# Designing a nanobody against a lipoate–protein ligase

The target is a lipoate–protein ligase, or possibly one domain of it, from an unclassified Candidatus Bathyarchaeota. Its binding site combines a hydrophobic loop, a glutamate-rich helix, a second helix and neighbouring strands.

Target sequence: MIGTSELKAQGGKLIRVECDVHERSNVVMRLIITGDFFLHPEEAIEELEGSLLMLRAEPEILTSHIQSFFAKEYTLVGAKPEDFVNAILNAISDAKAGKQ

Starting nanobody: QVQLQESGGGLVQPGGSLRLSCAASGSLFRKMAVGWYRQTPGNQRELVATITSLGVTSYADSLKGRFTISRENAENTVYLQMNSLKPEDTAIYYCKYVWLPSRGLVAEYWGQGTQVTVSS

A model of the two together, with the target as the first chain:
Amino acid sequence: MIGTSELKAQGGKLIRVECDVHERSNVVMRLIITGDFFLHPEEAIEELEGSLLMLRAEPEILTSHIQSFFAKEYTLVGAKPEDFVNAILNAISDAKAGKQ
Amino acid sequence: QVQLQESGGGLVQPGGSLRLSCAASGSLFRKMAVGWYRQTPGNQRELVATITSLGVTSYADSLKGRFTISRENAENTVYLQMNSLKPEDTAIYYCKYVWLPSRGLVAEYWGQGTQVTVSS
């Protein structure tokens, strides 16, 4: 199940998410985050994306994971961790809403 | 290049236990998420258990409490401990590794499978 989201963060930057959630198992098979926010070091966004692979696509699990990720030493400008949580949850919800 | 080796399948009596192993070659194991799947004839592969690169586990609801997935990064190996086995657990069990070789690209590799047979 493919889902997408696009969100303008409070700092005015764009966050775009595309995801693929496996219908029967409800796990994240792929998730890509793009946008014009600044996240340093450059590897951090790939680390976040990779750490979500095979995670249960449930709001509480995803929220806790993303908040824990951003509690580490990263420099984030133009967005807040909450903006990433909302963008990712919106993409997951979009993927599930396409099921009928 | 990743190569996968499943082992530990076989014939077991109902109520018995088996431990499946899925060993990977290569330096990227620590960045990989792993799933165990099973397949009966005429059916699609069913996800049994997952473990993320950070060690977060999940299980199919019907199997919770009987199966345990774990990983040992020093051995590049993921284990599936199967307890209280039932005839309906008879299937070919596959491991699958999933990772990001680069941004925007997801790679996956399937093992060849190992047969588990629980005699009725």

Every structure here, like every gain, loss or tie in binding, is computed rather than measured. Numbering is sequential along each chain and follows no antibody scheme. All substitutions are in the binder, and each variant is compared with the parent sequence, the best design so far.

## S58T+V98N

Q: How does predicted affinity change with S58T+V98N?

A: It falls. In CDR2, T58 rests against target R56, which serine only grazes. In CDR3, N98 keeps valine's contact with target M54 but loses L53. A polar amide probably suits this hydrophobic loop poorly, though either substitution could be responsible.

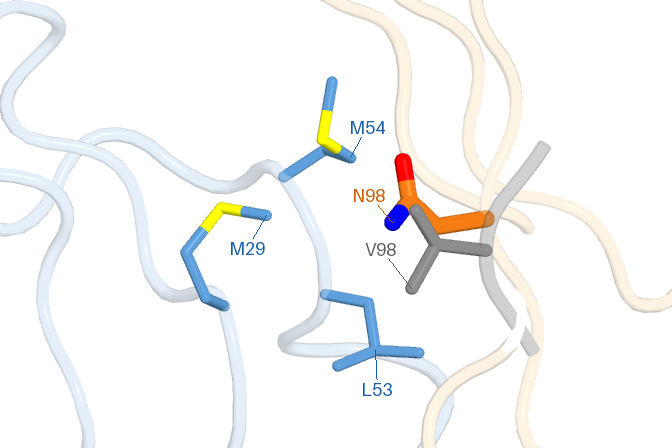
V98N beside target M29, L53 and M54, with the old side chain gray, the new one orange and target residues blue. Only one of the repeated predictions is pictured each time, with dashes for its possible hydrogen bonds; a bond that most other predictions lack is treated as absent in the text.

## S53G+R103F

Q: What does S53G+R103F do to predicted affinity?

A: It lowers it sharply, and the binder cannot be reliably placed. In the parent sequence, CDR2's S53 only brushes the target, whereas CDR3's R103 forms a salt bridge with target E49, hydrogen-bonds to the I33 backbone and lies against I45 and E46. Phenylalanine can make neither polar interaction, which is the likelier cause.

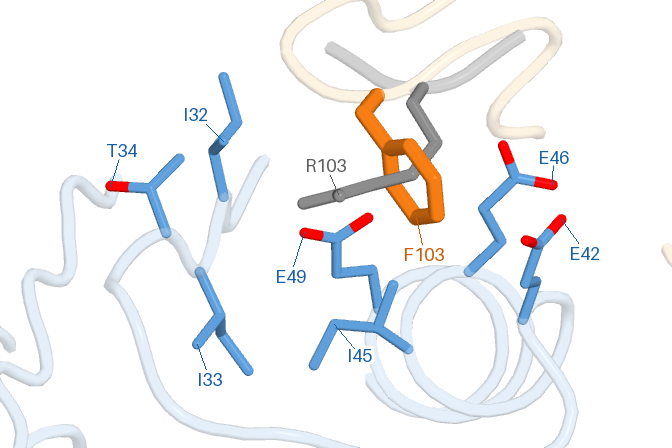
R103F overlaid on the parent's pose, near target I33, I45, E46 and E49.

## S53T+L54Y

Q: What consequence does S53T+L54Y have for modelled binding?

A: Modelled binding becomes stronger, and this variant becomes the parent sequence. Binder position 53 stays marginal. Beside it in CDR2, leucine contacts only target S51, while tyrosine also reaches E47, H65, F69 and K72, hydrogen-bonding to E47 and K72. Its ring and hydroxyl seem well matched to this partly aromatic, partly charged patch.

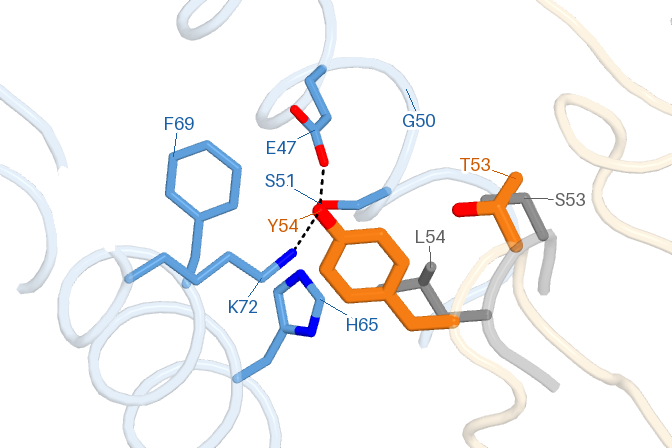
S53T+L54Y among target E47, S51, H65, F69 and K72.

## R103I+G104E

Q: Is R103I+G104E predicted to favour binding or disfavour it?

A: It strongly disfavours it, and no dependable complex emerges. Isoleucine cannot reproduce arginine's bonds to target E49 and I33. Binder G104 lies near target R30 and I32, where glutamate might crowd the interface or reshape CDR3.

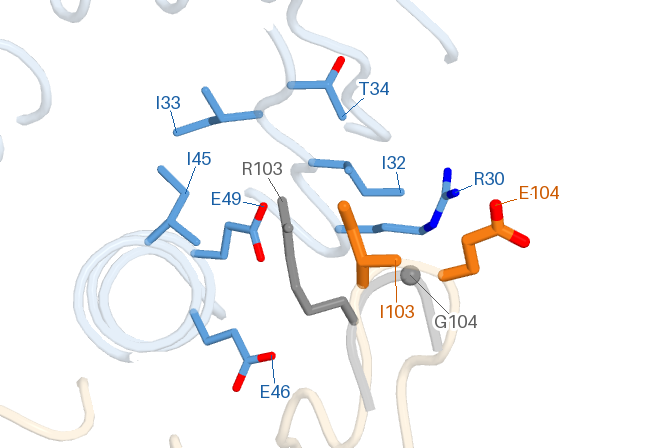
R103I+G104E overlaid on the parent's pose, near target R30, I32, I33 and E49.

## V56I

Q: Can the V56I variant out-bind the parent sequence in the predictions?

A: Yes, it can, and V56I is carried forward. This CDR2 residue keeps its contact with target L55 and adds H65. The extra carbon plausibly fills space between the target's loop and helix.

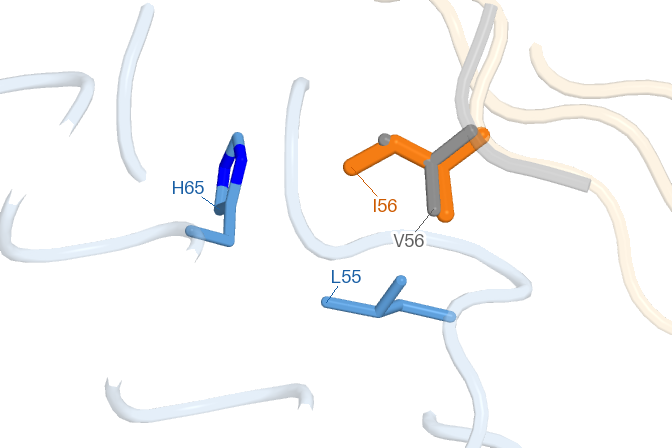
V56I beside target L55 and H65.

## T52I+V98A

Q: Is the T52I+V98A variant expected to bind worse?

A: Yes, much worse. CDR2's residue 52 still meets target L55, and residue 98 still meets target L53 and M54. Elsewhere, binder V106 and E108 gain target M29, while binder T50, L100 and R103 lose packing against target M54, E49 and I45, respectively. The altered side-chain sizes may shift how the binder sits.

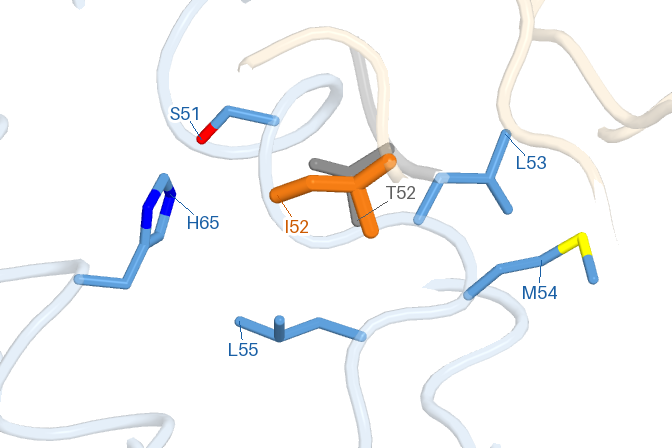
T52I near target L53, M54 and L55.

## Y54L+W99R

Q: What change in predicted affinity results from Y54L+W99R?

A: It falls steeply. Leucine retains target S51 but gives up tyrosine's hydrogen bonds and its packing with H65, F69 and K72. CDR3's residue 99 only skims target L53, before and after. Binder L100 also loses target G50, while binder S58 gains target R56.

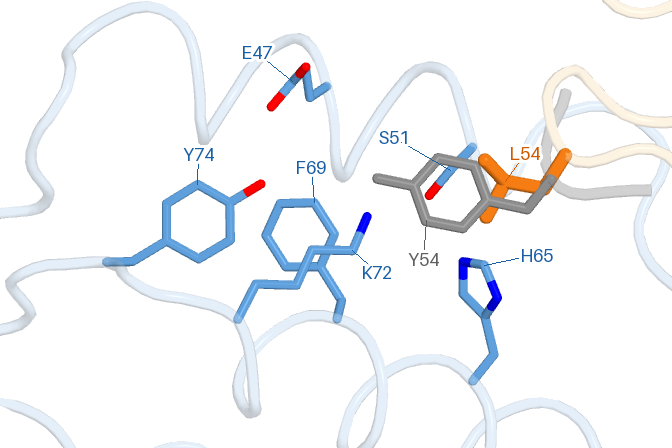
Y54L with target E47, S51, H65, F69 and K72.

## Y54L+W99L

Q: What does Y54L+W99L do to computed affinity?

A: It lowers it greatly. The same tyrosine contacts disappear, and binder L100 again loses target G50. Leucine at binder position 99 remains peripheral and is uncharged, so arginine's charge is probably not the main problem in the previous variant.

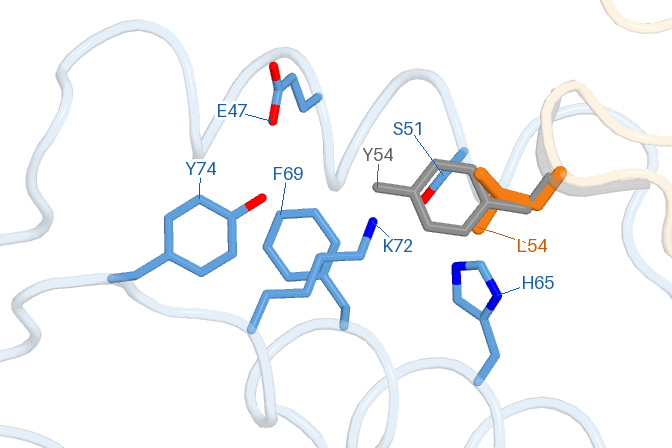
Y54L facing target E47, S51, H65, F69 and K72.

## G35F+T52I

Q: What follows for predicted binding from G35F+T52I?

A: It becomes far weaker, with no trustworthy placement of the binder. In the parent sequence, CDR1's G35 sits just within reach of target M54, and binder T52 contacts target L55. Phenylalanine may not fit, but T52I appears in another much poorer variant and could share the blame.

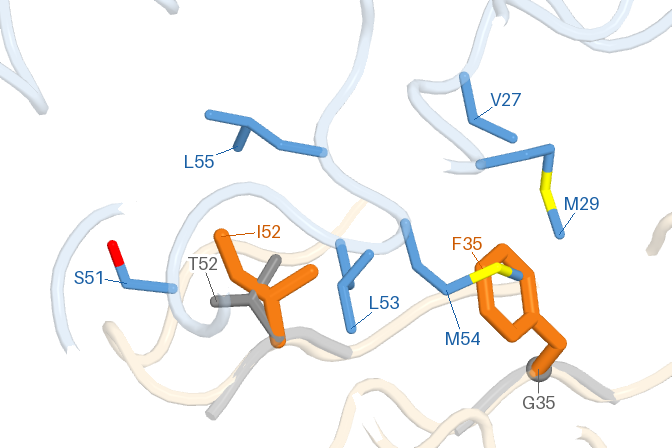
G35F+T52I overlaid on the parent's pose, near target V27, M29, M54 and L55.

## Y54Q+Y59W

Q: Does Y54Q+Y59W favour or disfavour modelled binding?

A: It disfavours it heavily. CDR2's residue 59 keeps its backbone hydrogen bond to target R56. Glutamine merely brushes target S51, H65 and K72, losing tyrosine's packing and hydrogen bonds. This suggests that polarity alone cannot replace the ring.

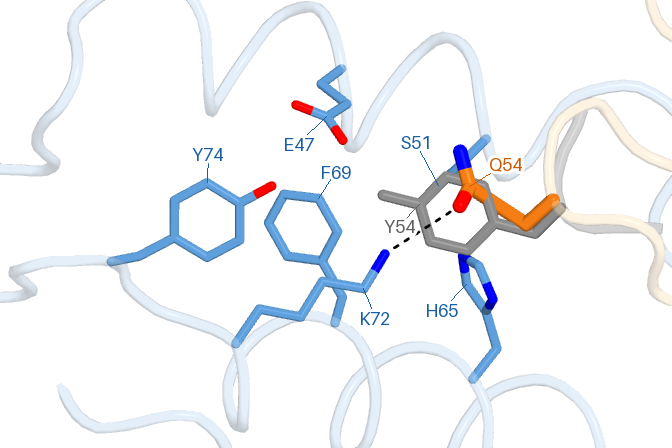
Y54Q near target E47, S51, H65, F69 and K72.

## R30K+P101A

Q: Can the R30K+P101A variant surpass the parent sequence in predicted affinity?

A: Yes, and both substitutions are kept. Neither binder position, 30 in CDR1 or 101 in CDR3, touches the target consistently before or after, so contacts do not explain the gain.

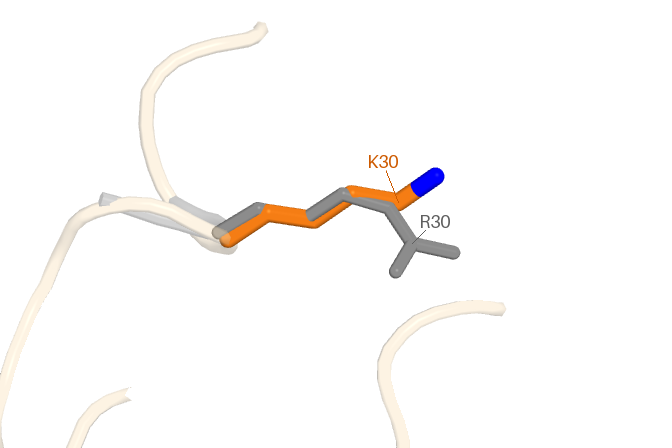
The binder's R30K, with no target residue close enough to draw.

## T50I+V98A

Q: Is the T50I+V98A variant predicted to bind worse?

A: Yes, worse. In CDR2, isoleucine keeps contact with target M54 and adds V27, but lacks the hydroxyl for threonine's hydrogen bond to the M54 backbone. Binder A98 loses target L53. New contacts from binder K96 to target M54 and binder V106 to target L53 apparently do not compensate.

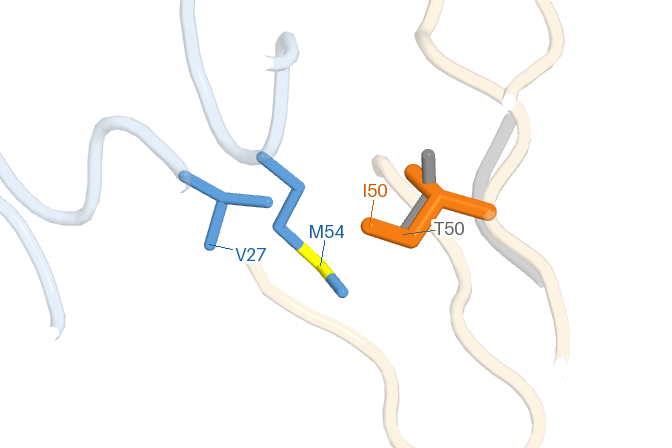
T50I beside target V27 and M54.

## T53S

Q: How does predicted affinity respond to T53S?

A: It holds about steady, and the parent sequence keeps T53. Either side chain only grazes target G50 and S51. Binder V106 gains target L53, while binder Y54 loses packing with target K72. The tie suggests that L54Y drives the earlier S53T+L54Y gain.

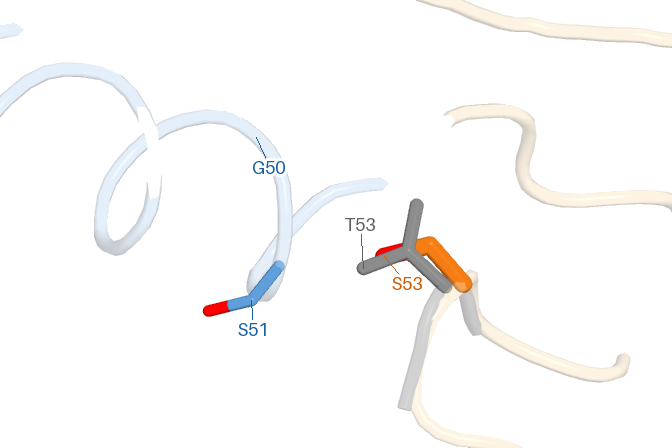
T53S beside target G50 and S51.

## Y54L

Q: What does Y54L alone do to predicted affinity?

A: It lowers it. Leucine touches target S51 and H65 but loses E47, F69 and K72, including the hydrogen bond to E47. This isolates tyrosine's contribution. The larger drops when binder W99 also changes hint that tryptophan matters too, although the parent sequence differs.

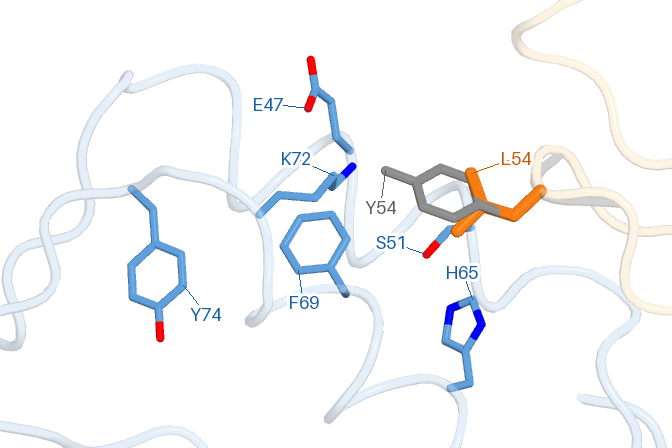
Y54L among target E47, S51, H65, F69 and K72.

## T53Y

Q: What consequence does T53Y have for computed binding?

A: It becomes weaker. Tyrosine trades threonine's light touch on target G50 and S51 for no lasting contact. The contact changes elsewhere match those of the neutral T53S, so they do not explain the drop. The ring may simply be too bulky here.

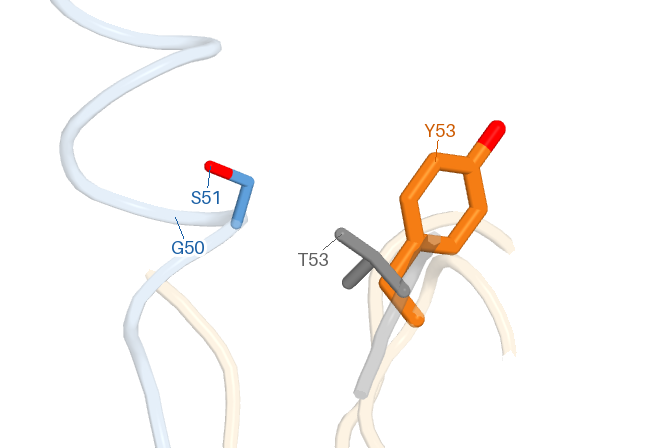
T53Y near target G50 and S51.

## S58R

Q: Is S58R expected to favour binding or disfavour it?

A: It disfavours it severely. Arginine gains a hydrogen bond to the backbone of target S25, but presses its positive charge against target R56, which serine scarcely meets. Binder Y59 also loses its backbone hydrogen bond to that residue. Repulsion and crowding probably outweigh the new bond.

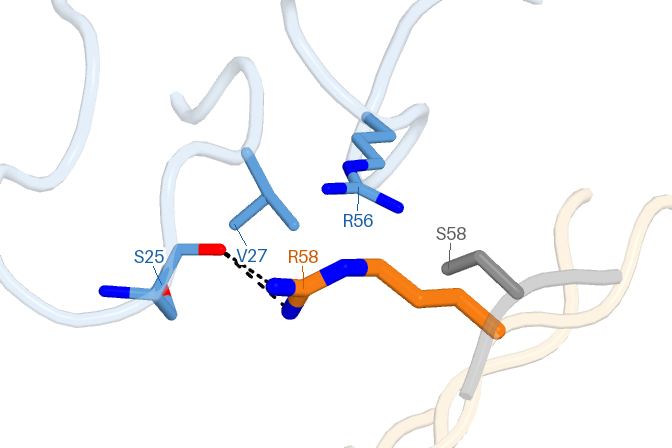
S58R beside target S25, V27 and R56.

## A33T+K96Y

Q: Can the A33T+K96Y variant out-bind the parent sequence, as modelled?

A: No, it falls far short. CDR1's T33 keeps alanine's contacts with target L53 and M54 and adds a hydrogen bond to the L53 backbone. CDR3's residue 96 goes from skimming target M29 to resting on M54. Binder L47 and V106 gain target M54 and L53, respectively. These added contacts leave the loss unexplained.

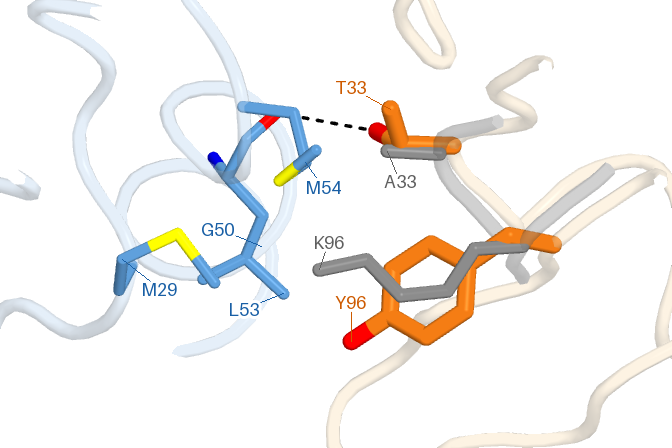
A33T+K96Y near target M29, G50, L53 and M54.

## The best design and what the target wants

The best design carries R30K+S53T+L54Y+V56I+P101A. It is predicted to bind far better than the starting nanobody, with a confidently modelled interface.

Final sequence: QVQLQESGGGLVQPGGSLRLSCAASGSLFKKMAVGWYRQTPGNQRELVATITTYGITSYADSLKGRFTISRENAENTVYLQMNSLKPEDTAIYYCKYVWLASRGLVAEYWGQGTQVTVSS

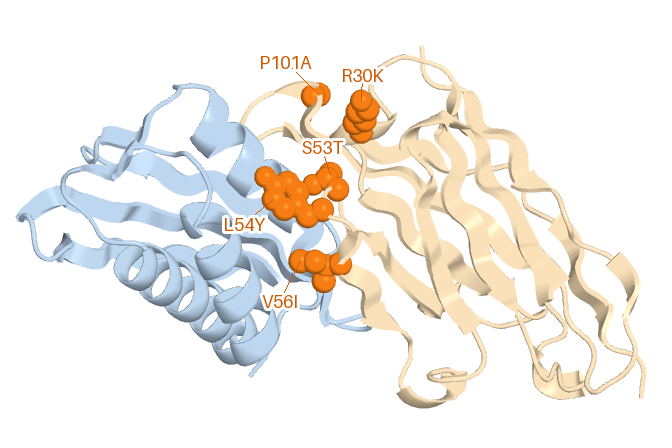
The final complex, with the target pale blue, the binder pale orange and substituted side chains as orange spheres.

The predictions favour tyrosine at binder position 54, spanning target E47, H65, F69 and K72, and isoleucine at binder position 56, bridging target L55 and H65. Single substitutions support both.

Paired substitutions give less direct support for keeping binder R103 opposite target E49, and the compact binder residues A33, G35, T50, T52 and V98 around the target's L53–L55 loop. There, the binder seems to need a hydroxyl at 50 and a modest hydrophobic side chain at 98. Binder K30 and A101 are favoured as a pair, and W99 may be worth retaining.

The predictions argue against a bulky ring at binder position 53, a positive charge at 58 beside target R56, and larger side chains around the hydrophobic loop, even when they add contacts.